# Varying a minibinder against nicotinamide-nucleotide amidase

The target is nicotinamide-nucleotide amidase from Sphingomonadales.

Target sequence, possibly a single domain: MAETLDGAIPESIVRKAHLVLESADGKGMMLATAESCTGGLLAALLTDVPGLSHVFERGFVAYSKSAKCDLLDIDRDKVEGCGAVSREIAIDMAEGALRRSGAEVALSITGFAGPGDEGDEEGLVHFACCRKGGAMTHREEHFGSIGREGVRKAALEVALDMMAGAVGE

Starting binder: MTLDEKVAAAQKIALEEFRKNKSVDLYFTDANGWRLSLIVAAKEDGSDDKLPSLLEHVARETDSFVRRFYTP

Predicted structure:
Amino acid sequence: MAETLDGAIPESIVRKAHLVLESADGKGMMLATAESCTGGLLAALLTDVPGLSHVFERGFVAYSKSAKCDLLDIDRDKVEGCGAVSREIAIDMAEGALRRSGAEVALSITGFAGPGDEGDEEGLVHFACCRKGGAMTHREEHFGSIGREGVRKAALEVALDMMAGAVGE
Amino acid sequence: MTLDEKVAAAQKIALEEFRKNKSVDLYFTDANGWRLSLIVAAKEDGSDDKLPSLLEHVARETDSFVRRFYTP
């Protein structure tokens, strides 16, 4: 049974999204996202707050390696060499989203939300957050086998914490 | 140590390292041998006038990182 977005997302995560958007709005900042394993859920969350959706500039959903290269201007040899779920590619995704948008803060997510192919670590997720003229942050999380929905929810929480930190810089 | 004390101890280390290097790299290894890592790095701008806000950012990222490790 598929979860609805409103029914699936904990209130605490929704509240974090509100706080990030309020802080960014107060500073005149725009936000962008680059998502892989979360499938656009972060963008949906950041656009579902009445009166604050204008803060979200754009989102990229780059599920395949070629999409990461084409949408976010990431070197194909680098994606192949590092793997799409890696620190290096998470950073490139966030930097690409920043370059390809009018945002001051861009957040990326790339990882394995559920069981995948041999060698894919379920629950491994890399995050990067880049602020124009500010810091780059990276997180590596190993959420484990908590189900696709569990990994996605945990990833949203980490992403929003990182965005809050970057906006508050 | 309490969770708050663990956070404060990690923040002290992270802030000292960031002041010295304009970057910090923290990690934990859990009982399963997994690593959780955090990197915060200033982009090269050379300006000390941004340092207070960057230190605040490091402190907030460290707080979130430590609490996530201890509250699975």
């Amino acid at each position: 049974m598929a979860e609805t977005l409103d029914g699936a997302i904990p209130e605490s995560i929704v509240r974090k999204a509100h706080l990030v958007l309020e802080s960014a709005d107060g500073k005149g900042m725009m936000l962008a996202t680059a998502e892989s394993c979360t499938g656009g859920l972060l963008a949906a969350l950041l656009t579902d707050v009445p009166g604050l959706s204008h803060v979200f500039e754009r989102g990229f959903v780059a599920y395949s390696k070629s999409a990461k290269c084409d949408l976010l201007d990431i070197d194909r040899d680098k994606v192949e060499g590092c793997g799409a779920v890696s620190r290096e590619i998470a950073i490139d995704m966030a930097e690409g989203a920043l370059r390809r948008s009018g945002a001051e803060v861009a957040l990326s997510i790339t990882g394995f939300a559920g069981p995948g192919d041999e060698g894919d670590e379920e629950g491994l997720v890399h995050f990067a957050c880049c602020r124009k003229g500010g810091a780059m942050t990276h997180r590596e999380e190993h959420f484990g086998s908590i189900g696709r929905e569990g990994v996605r929810k945990a990833a949203l929480e980490v992403a929003l914490d990182m965005m809050a930190g970057a906006v508050g810089e | 140590m309490t969770l708050d004390e663990k956070v404060a101890a990690a923040q002290k280390i992270a802030l000292e390292e960031f002041r010295k290097n304009k970057s910090v790299d923290l990690y934990f290894t859990d009982a399963n041998g997994w690593r959780l890592s955090l990197i915060v790095a200033a982009k090269e701008d050379g300006s000390d006038d941004k340092l207070p806000s960057l230190l605040e950012h490091v402190a907030r990222e460290t707080d979130s990182f430590v609490r996530r490790f201890y509250t699975p």

All structures and changes in binding described here are computed predictions, not measurements.

## The binder's second strand and second helix

The first design carries p.Val40Ile. In the starting binder, which is the running best for now, Val40 sits on the second strand and rests against target Thr137. For this variant, predicted binding to the target deteriorates, and the swap is dropped. No reliable bound arrangement emerges, so there are no new contacts to inspect. Isoleucine is only one carbon larger than valine, which suggests that space here is tight.

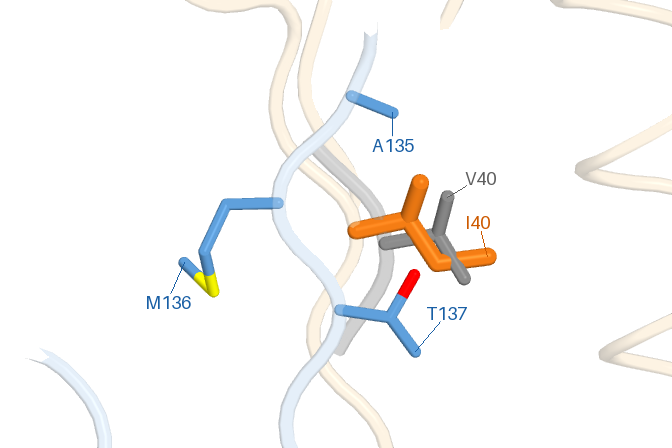
The p.Val40Ile swap beside target Ala135, Met136 and Thr137, with the old side chain in gray, the new one in orange and target residues in blue. These views use one predicted model apiece and draw its polar contacts as dashes; only those that persist from model to model count as bonds in the text.

Next comes p.Ser53Glu + p.His57Phe, on the binder's second helix. Ser53 touches target Glu169. His57 lies against target Gly165, Ala166 and Glu169, hydrogen bonding to Glu169 and to the backbone of the other two. In the prediction, this variant seems to bind far less strongly than the running best. Its placement on the target is uncertain. A glutamate beside target Glu169 could be repelled, but this design cannot separate the two swaps.

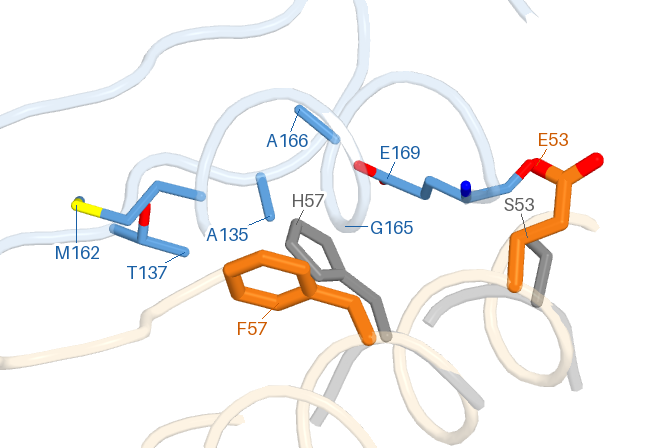
The p.Ser53Glu + p.His57Phe variant laid onto the earlier design's pose, near target Gly165, Ala166 and Glu169.

Farther along that helix, p.Arg68Lys replaces an arginine that leans on target Phe143 and Val158 and forms a salt bridge with Glu157. The computed verdict on binding: worsened. The variant has no dependable pose. Lysine keeps the positive charge, so arginine's longer reach or flat guanidinium group may be what matters.

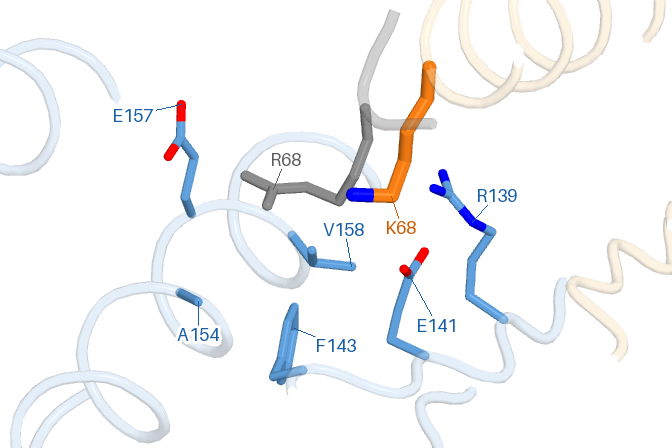
The p.Arg68Lys swap with target Phe143, Glu157 and Val158.

Back on the second strand, p.Leu36Gly removes a side chain that only grazes target Glu140 and Glu141. For this variant, predicted binding improves greatly, and it becomes the running best. Gly36 just brushes target Glu140. Binder Leu54 now meets target Ala135, while backbone hydrogen bonds from binder Arg35 to target His142 and from binder Lys43 to target Gly134 disappear. These contacts do not explain so large a gain; perhaps losing the leucine lets the strand settle more comfortably.

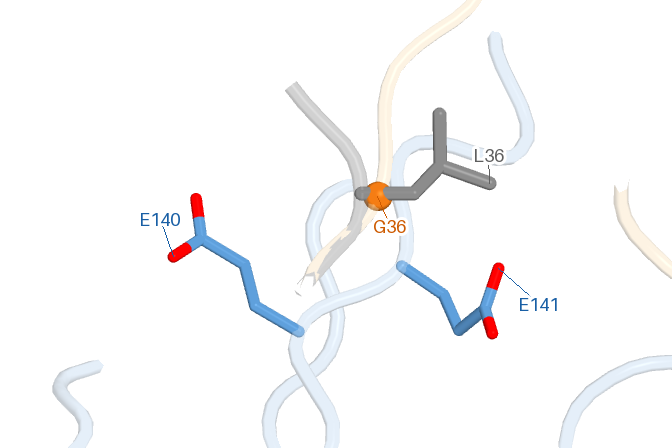
The p.Leu36Gly swap beside target Glu140 and Glu141.

## The helix face and the neighbouring loop

The p.His57Ala design removes the binder ring that lies on target Gly165, Ala166 and Glu169 and hydrogen bonds to them. It seems, as modelled, to bind far less strongly than the running best. No trustworthy complex is obtained. A methyl group probably covers too little of the end of the target helix, and it offers no hydrogen bonds.

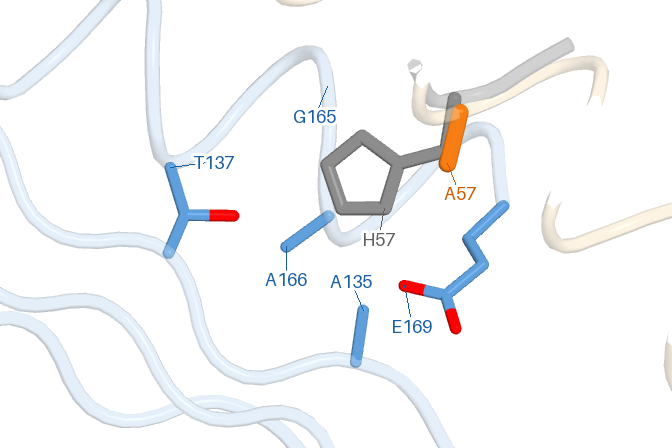
The p.His57Ala swap facing target Gly165, Ala166 and Glu169.

In p.Lys43Arg + p.Arg68Thr, one swap alters a loop lysine that now only skims target Gly134. The other removes the arginine that contacts target Phe143, Val158 and Glu157 while sitting near the like-charged target Arg139. The predicted verdict on binding: much worsened.

The binder shifts, with Arg43 brushing target Lys132 through Gly134 and Thr68 hardly reaching Arg139. Binder Lys50 and His57 lose hydrogen bonds to the backbone of target Gly133 and Ala166, respectively, and binder Phe65 leaves Arg139. Losing Arg68's salt bridge and packing is a plausible cause, given the lysine result there, though the loop swap may contribute.

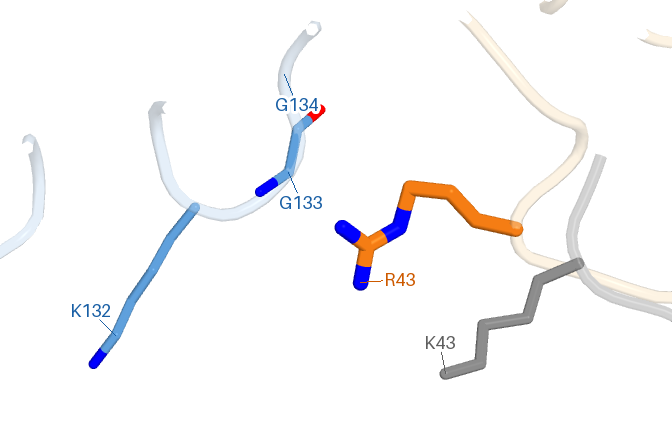
The p.Lys43Arg swap near target Lys132, Gly133 and Gly134, with the old binder laid onto the new pose.

The p.Val40Ile + p.Lys43Gly design changes the valine on target Thr137 and the lysine skimming target Gly134. For this variant, computed binding deteriorates sharply, and the binder cannot be placed with confidence. Isoleucine was already unfavorable alone in the starting binder, and glycine may add a cost by loosening the loop.

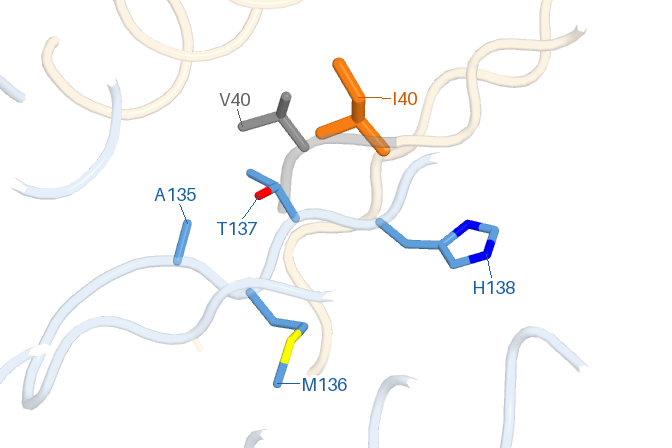
The p.Val40Ile swap beside target Ala135 through His138.

With p.His57Ile, the histidine on target Gly165, Ala166 and Glu169 gives way to a branched hydrocarbon. This variant is predicted to bind far less strongly than the running best. Without a reliable pose the reason is conjecture, but isoleucine branches close to the backbone and may be unable to lie where a flat ring does.

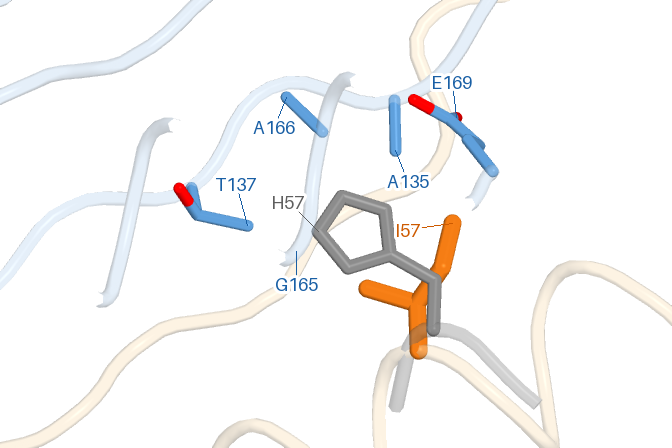
The p.His57Ile swap facing target Gly165, Ala166 and Glu169.

## The edges and charged contacts of the interface

At the start of the binder's second strand, p.Trp34Arg replaces a tryptophan that rests on target Phe143 in the running best. The modelled verdict on binding: improved, so the swap is carried forward with p.Leu36Gly. Arg34 only grazes target His142. Elsewhere, binder Glu61 gains a salt bridge to target Arg139, while binder Leu38 loses contact with that arginine. The benefit may therefore be indirect, coming through the new charge pair.

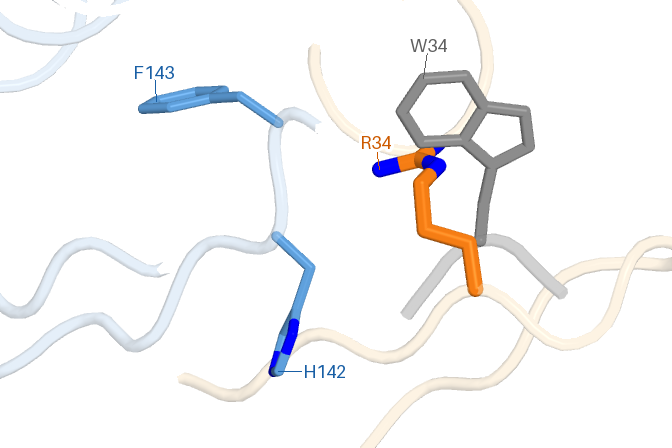
The p.Trp34Arg swap beside target His142 and Phe143.

Early in the second helix, p.Lys50Ile replaces a lysine that hydrogen bonds to the backbone of target Gly133. For this variant, binding is expected to deteriorate. Ile50 makes no lasting target contact, and binder Val40 leaves target Thr137. Binder Arg34 settles on target His142, and binder Ser53 trades packing on target Glu169 for a bond to its backbone. A long polar side chain may suit this edge better than a short greasy one, though the lost bond need not be the cause.

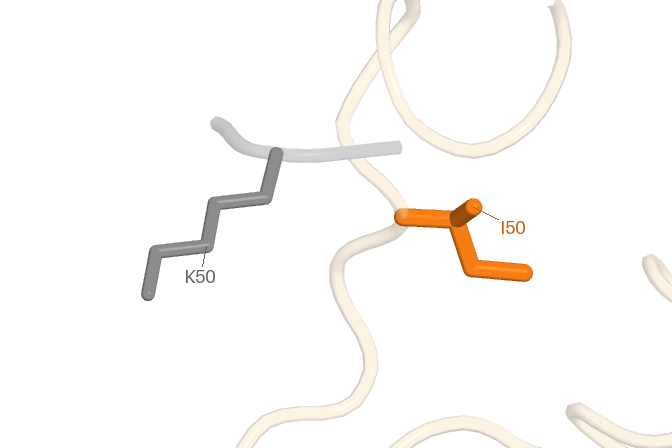
The p.Lys50Ile swap, with the old binder laid onto the new pose and no target residue near enough to draw.

The p.Arg60Glu + p.Glu61Ile design alters neighbours on the same helix. Arg60 touches target Gly168, while Glu61 lies on target Thr137 and pairs with Arg139. The prediction is that it binds far less strongly than the running best.

Glu60 scarcely reaches target Gly165, and Ile61 touches Thr137 and Arg139 without a salt bridge. Binder Ser37 gains a hydrogen bond to target Glu140 and binder Leu38 returns to Arg139, but binder Leu54 leaves target Ala135. The missing charge pair is a likely cost, although the charge reversal at position 60 may share the blame.

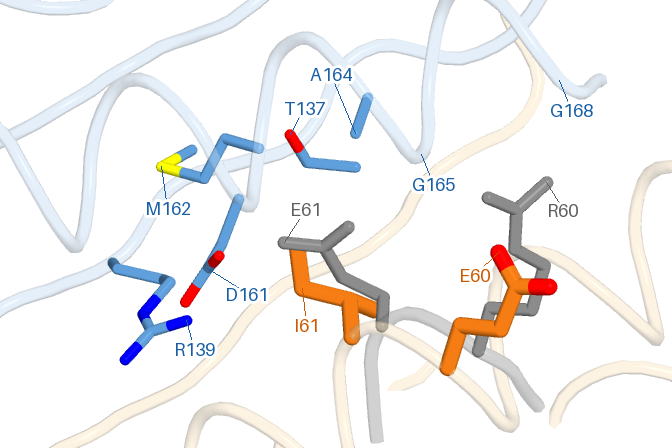
The p.Arg60Glu + p.Glu61Ile swaps with target Thr137, Arg139, Gly165 and Gly168.

In p.Asp25Thr + p.Gly46Ala, the swaps fall on the binder's first strand and its loop, where neither old residue keeps contact with the target. The predicted verdict on binding: improved, and both swaps join the running best.

Thr25 still has no steady contact, but Ala46 rests on target Gly134. Binder Arg34 and Lys43 gain packing on target His142 and Arg131, respectively, and binder Ser37 hydrogen bonds to target Glu140. Binder Lys50 and His57 lose their bonds to the backbone of target Gly133 and Gly165, so those bonds appear dispensable. Alanine may stiffen the loop while threonine favors the strand, but neither is tested alone.

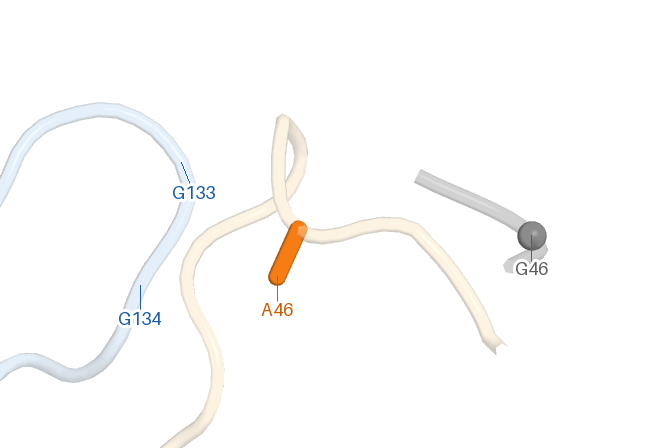
The p.Gly46Ala swap near target Gly133 and Gly134, with the old binder laid onto the new pose.

## Around target Thr137, His138 and Arg139

The p.Ile39Ser design changes a binder strand residue that touches target Arg87 and His138 and pairs with the His138 backbone. For this variant, predicted binding persists essentially unchanged, and the running best stays. Ser39 keeps the backbone pairing and hydrogen bonds to Arg87, which may offset the lost packing. Binder His57 gains a bond to target Thr137, while binder Lys43, Asp45 and Ser53 lose packing on target Met136, Gly133 and Glu169, respectively.

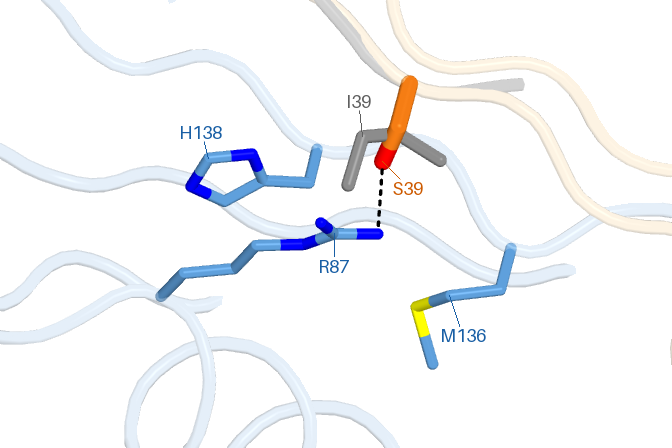
The p.Ile39Ser swap with target Arg87, Met136 and His138.

The p.Glu61Leu + p.Ser64Asp design replaces two helix residues that engage target Arg139: Ser64 by a hydrogen bond, and Glu61, which also touches target Thr137, by a salt bridge. As computed, it seems to bind less strongly than the running best. Leu61 still touches Thr137 and binder Leu38 meets Arg139, but Asp64 sits near target Asp161, and binder Arg68 near Arg139. Exchanging polar partners for like-charge neighbours probably accounts for the decline, with each swap's share unknown.

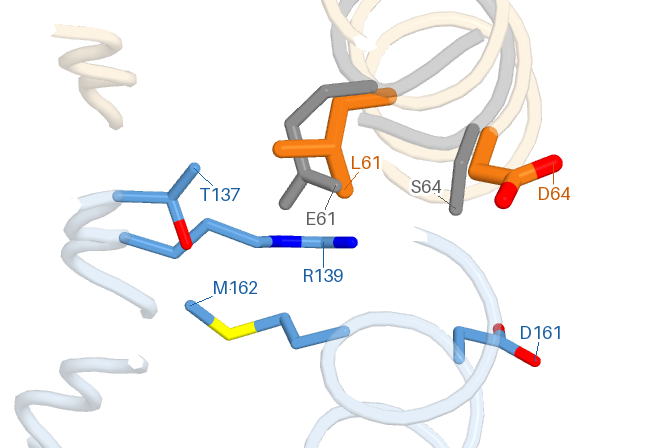
The p.Glu61Leu + p.Ser64Asp swaps with target Thr137, Arg139 and Asp161.

With p.Val40Ala, the binder's strand valine on target Thr137 is shortened. The modelled verdict on binding: steady, and the swap is not kept. Ala40 only brushes target Met136 and Thr137. Binder His57 gains a bond to the backbone of target Ala166, and binder Lys43 leaves Met136. Taken with the isoleucine designs, this suggests that position 40 tolerates a gap better than extra bulk.

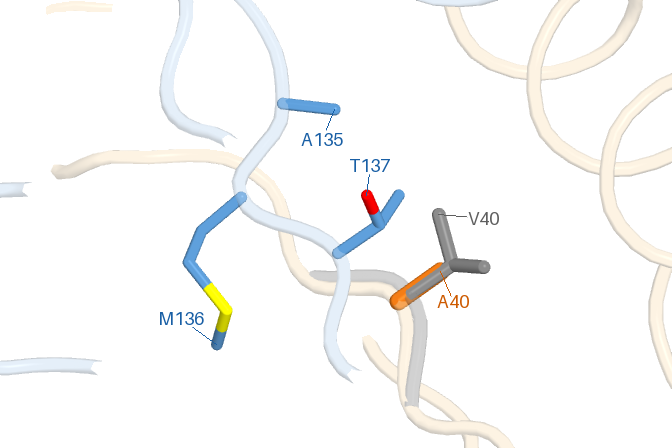
The p.Val40Ala swap beside target Ala135, Met136 and Thr137.

The p.His57Phe swap now comes alone, replacing a histidine that lies on target Gly165, Ala166 and Glu169 and hydrogen bonds to Glu169. For this variant, binding is predicted to stay about the same, and the running best keeps histidine.

Phe57 covers the same residues plus target Ala135, while binder Val40, Lys43 and Ser53 lose packing on target Thr137, Met136 and Glu169, respectively. Since alanine and isoleucine fare badly, a flat ring probably matters more than hydrogen bonding. The result also casts suspicion on p.Ser53Glu in the earlier pair, although that design had a different background.

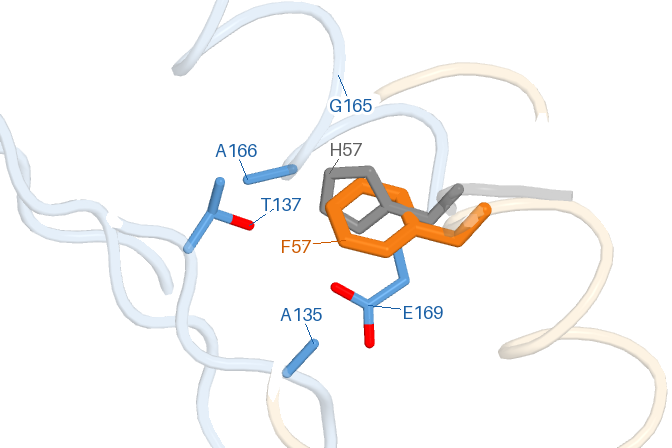
The p.His57Phe swap facing target Ala135, Gly165, Ala166 and Glu169.

In p.Arg60Lys + p.Glu61His, the binder's old arginine hydrogen bonds to the backbone of target Gly165, and its old glutamate touches target Thr137 and pairs with Arg139. This variant is expected to bind far less strongly than the running best.

Lys60 has no lasting contact, and His61 lies on Thr137 and Gly165 without a salt bridge. Binder Leu38 meets Arg139, but binder Arg68 brings a like charge close to it, and binder Arg34, Val40 and Lys43 each lose some packing. Every design that removes Glu61 fares worse, which points to its charge, though each also carries a second swap.

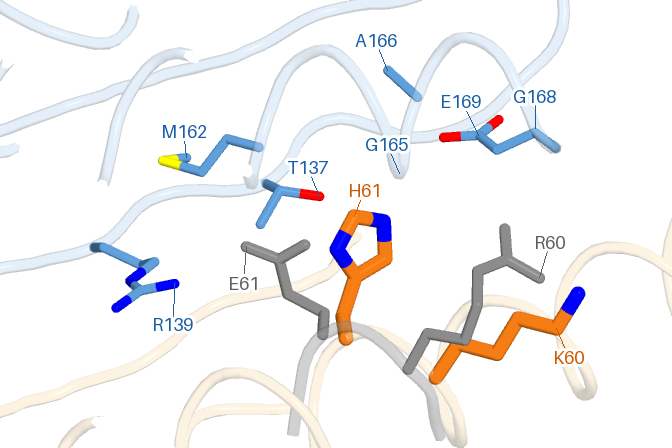
The p.Arg60Lys + p.Glu61His swaps with target Thr137, Arg139 and Gly165.

## The whole interface

The best design overall carries p.Asp25Thr + p.Trp34Arg + p.Leu36Gly + p.Gly46Ala. Its predicted binding is far better than that of the starting binder, and its interface is modelled with confidence.

Its sequence is: MTLDEKVAAAQKIALEEFRKNKSVTLYFTDANGRRGSLIVAAKEDASDDKLPSLLEHVARETDSFVRRFYTP

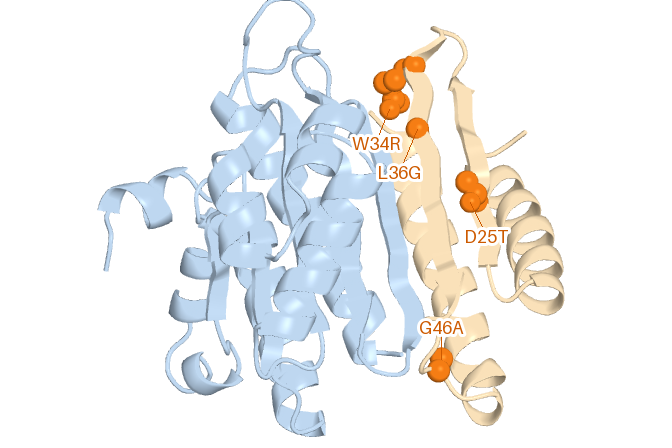
The whole final complex, with the target in pale blue, the binder in pale orange and side chains that differ from the start as orange spheres.

The predictions favor a binder strand that pairs backbone to backbone with the target: binder Ser37, Ile39, Ala41 and loop residue Lys43 run along target Glu140, His138, Met136 and Gly134. On that binder strand, glycine is preferred to leucine at 36 and arginine to tryptophan at 34. Position 39 accepts isoleucine or serine, and position 40 accepts valine or alanine. Binder Ala46, against target Gly134, is favored together with binder Thr25.

On the binder's helix, the predictions favor a flat ring at 57 over target Gly165 and Ala166, and arginine at 68 reaching target Glu157 and Val158. Paired swaps also support keeping binder Arg60, along with a glutamate at 61 and a small neutral hydrogen bonder at 64 to engage target Arg139.

The predictions argue against isoleucine at binder positions 40 and 50, small or branched aliphatic residues at 57, and shorter substitutes for Arg68. More tentatively, they also argue against acids at binder positions 53 and 64, which face the target's own Glu169 and Asp161.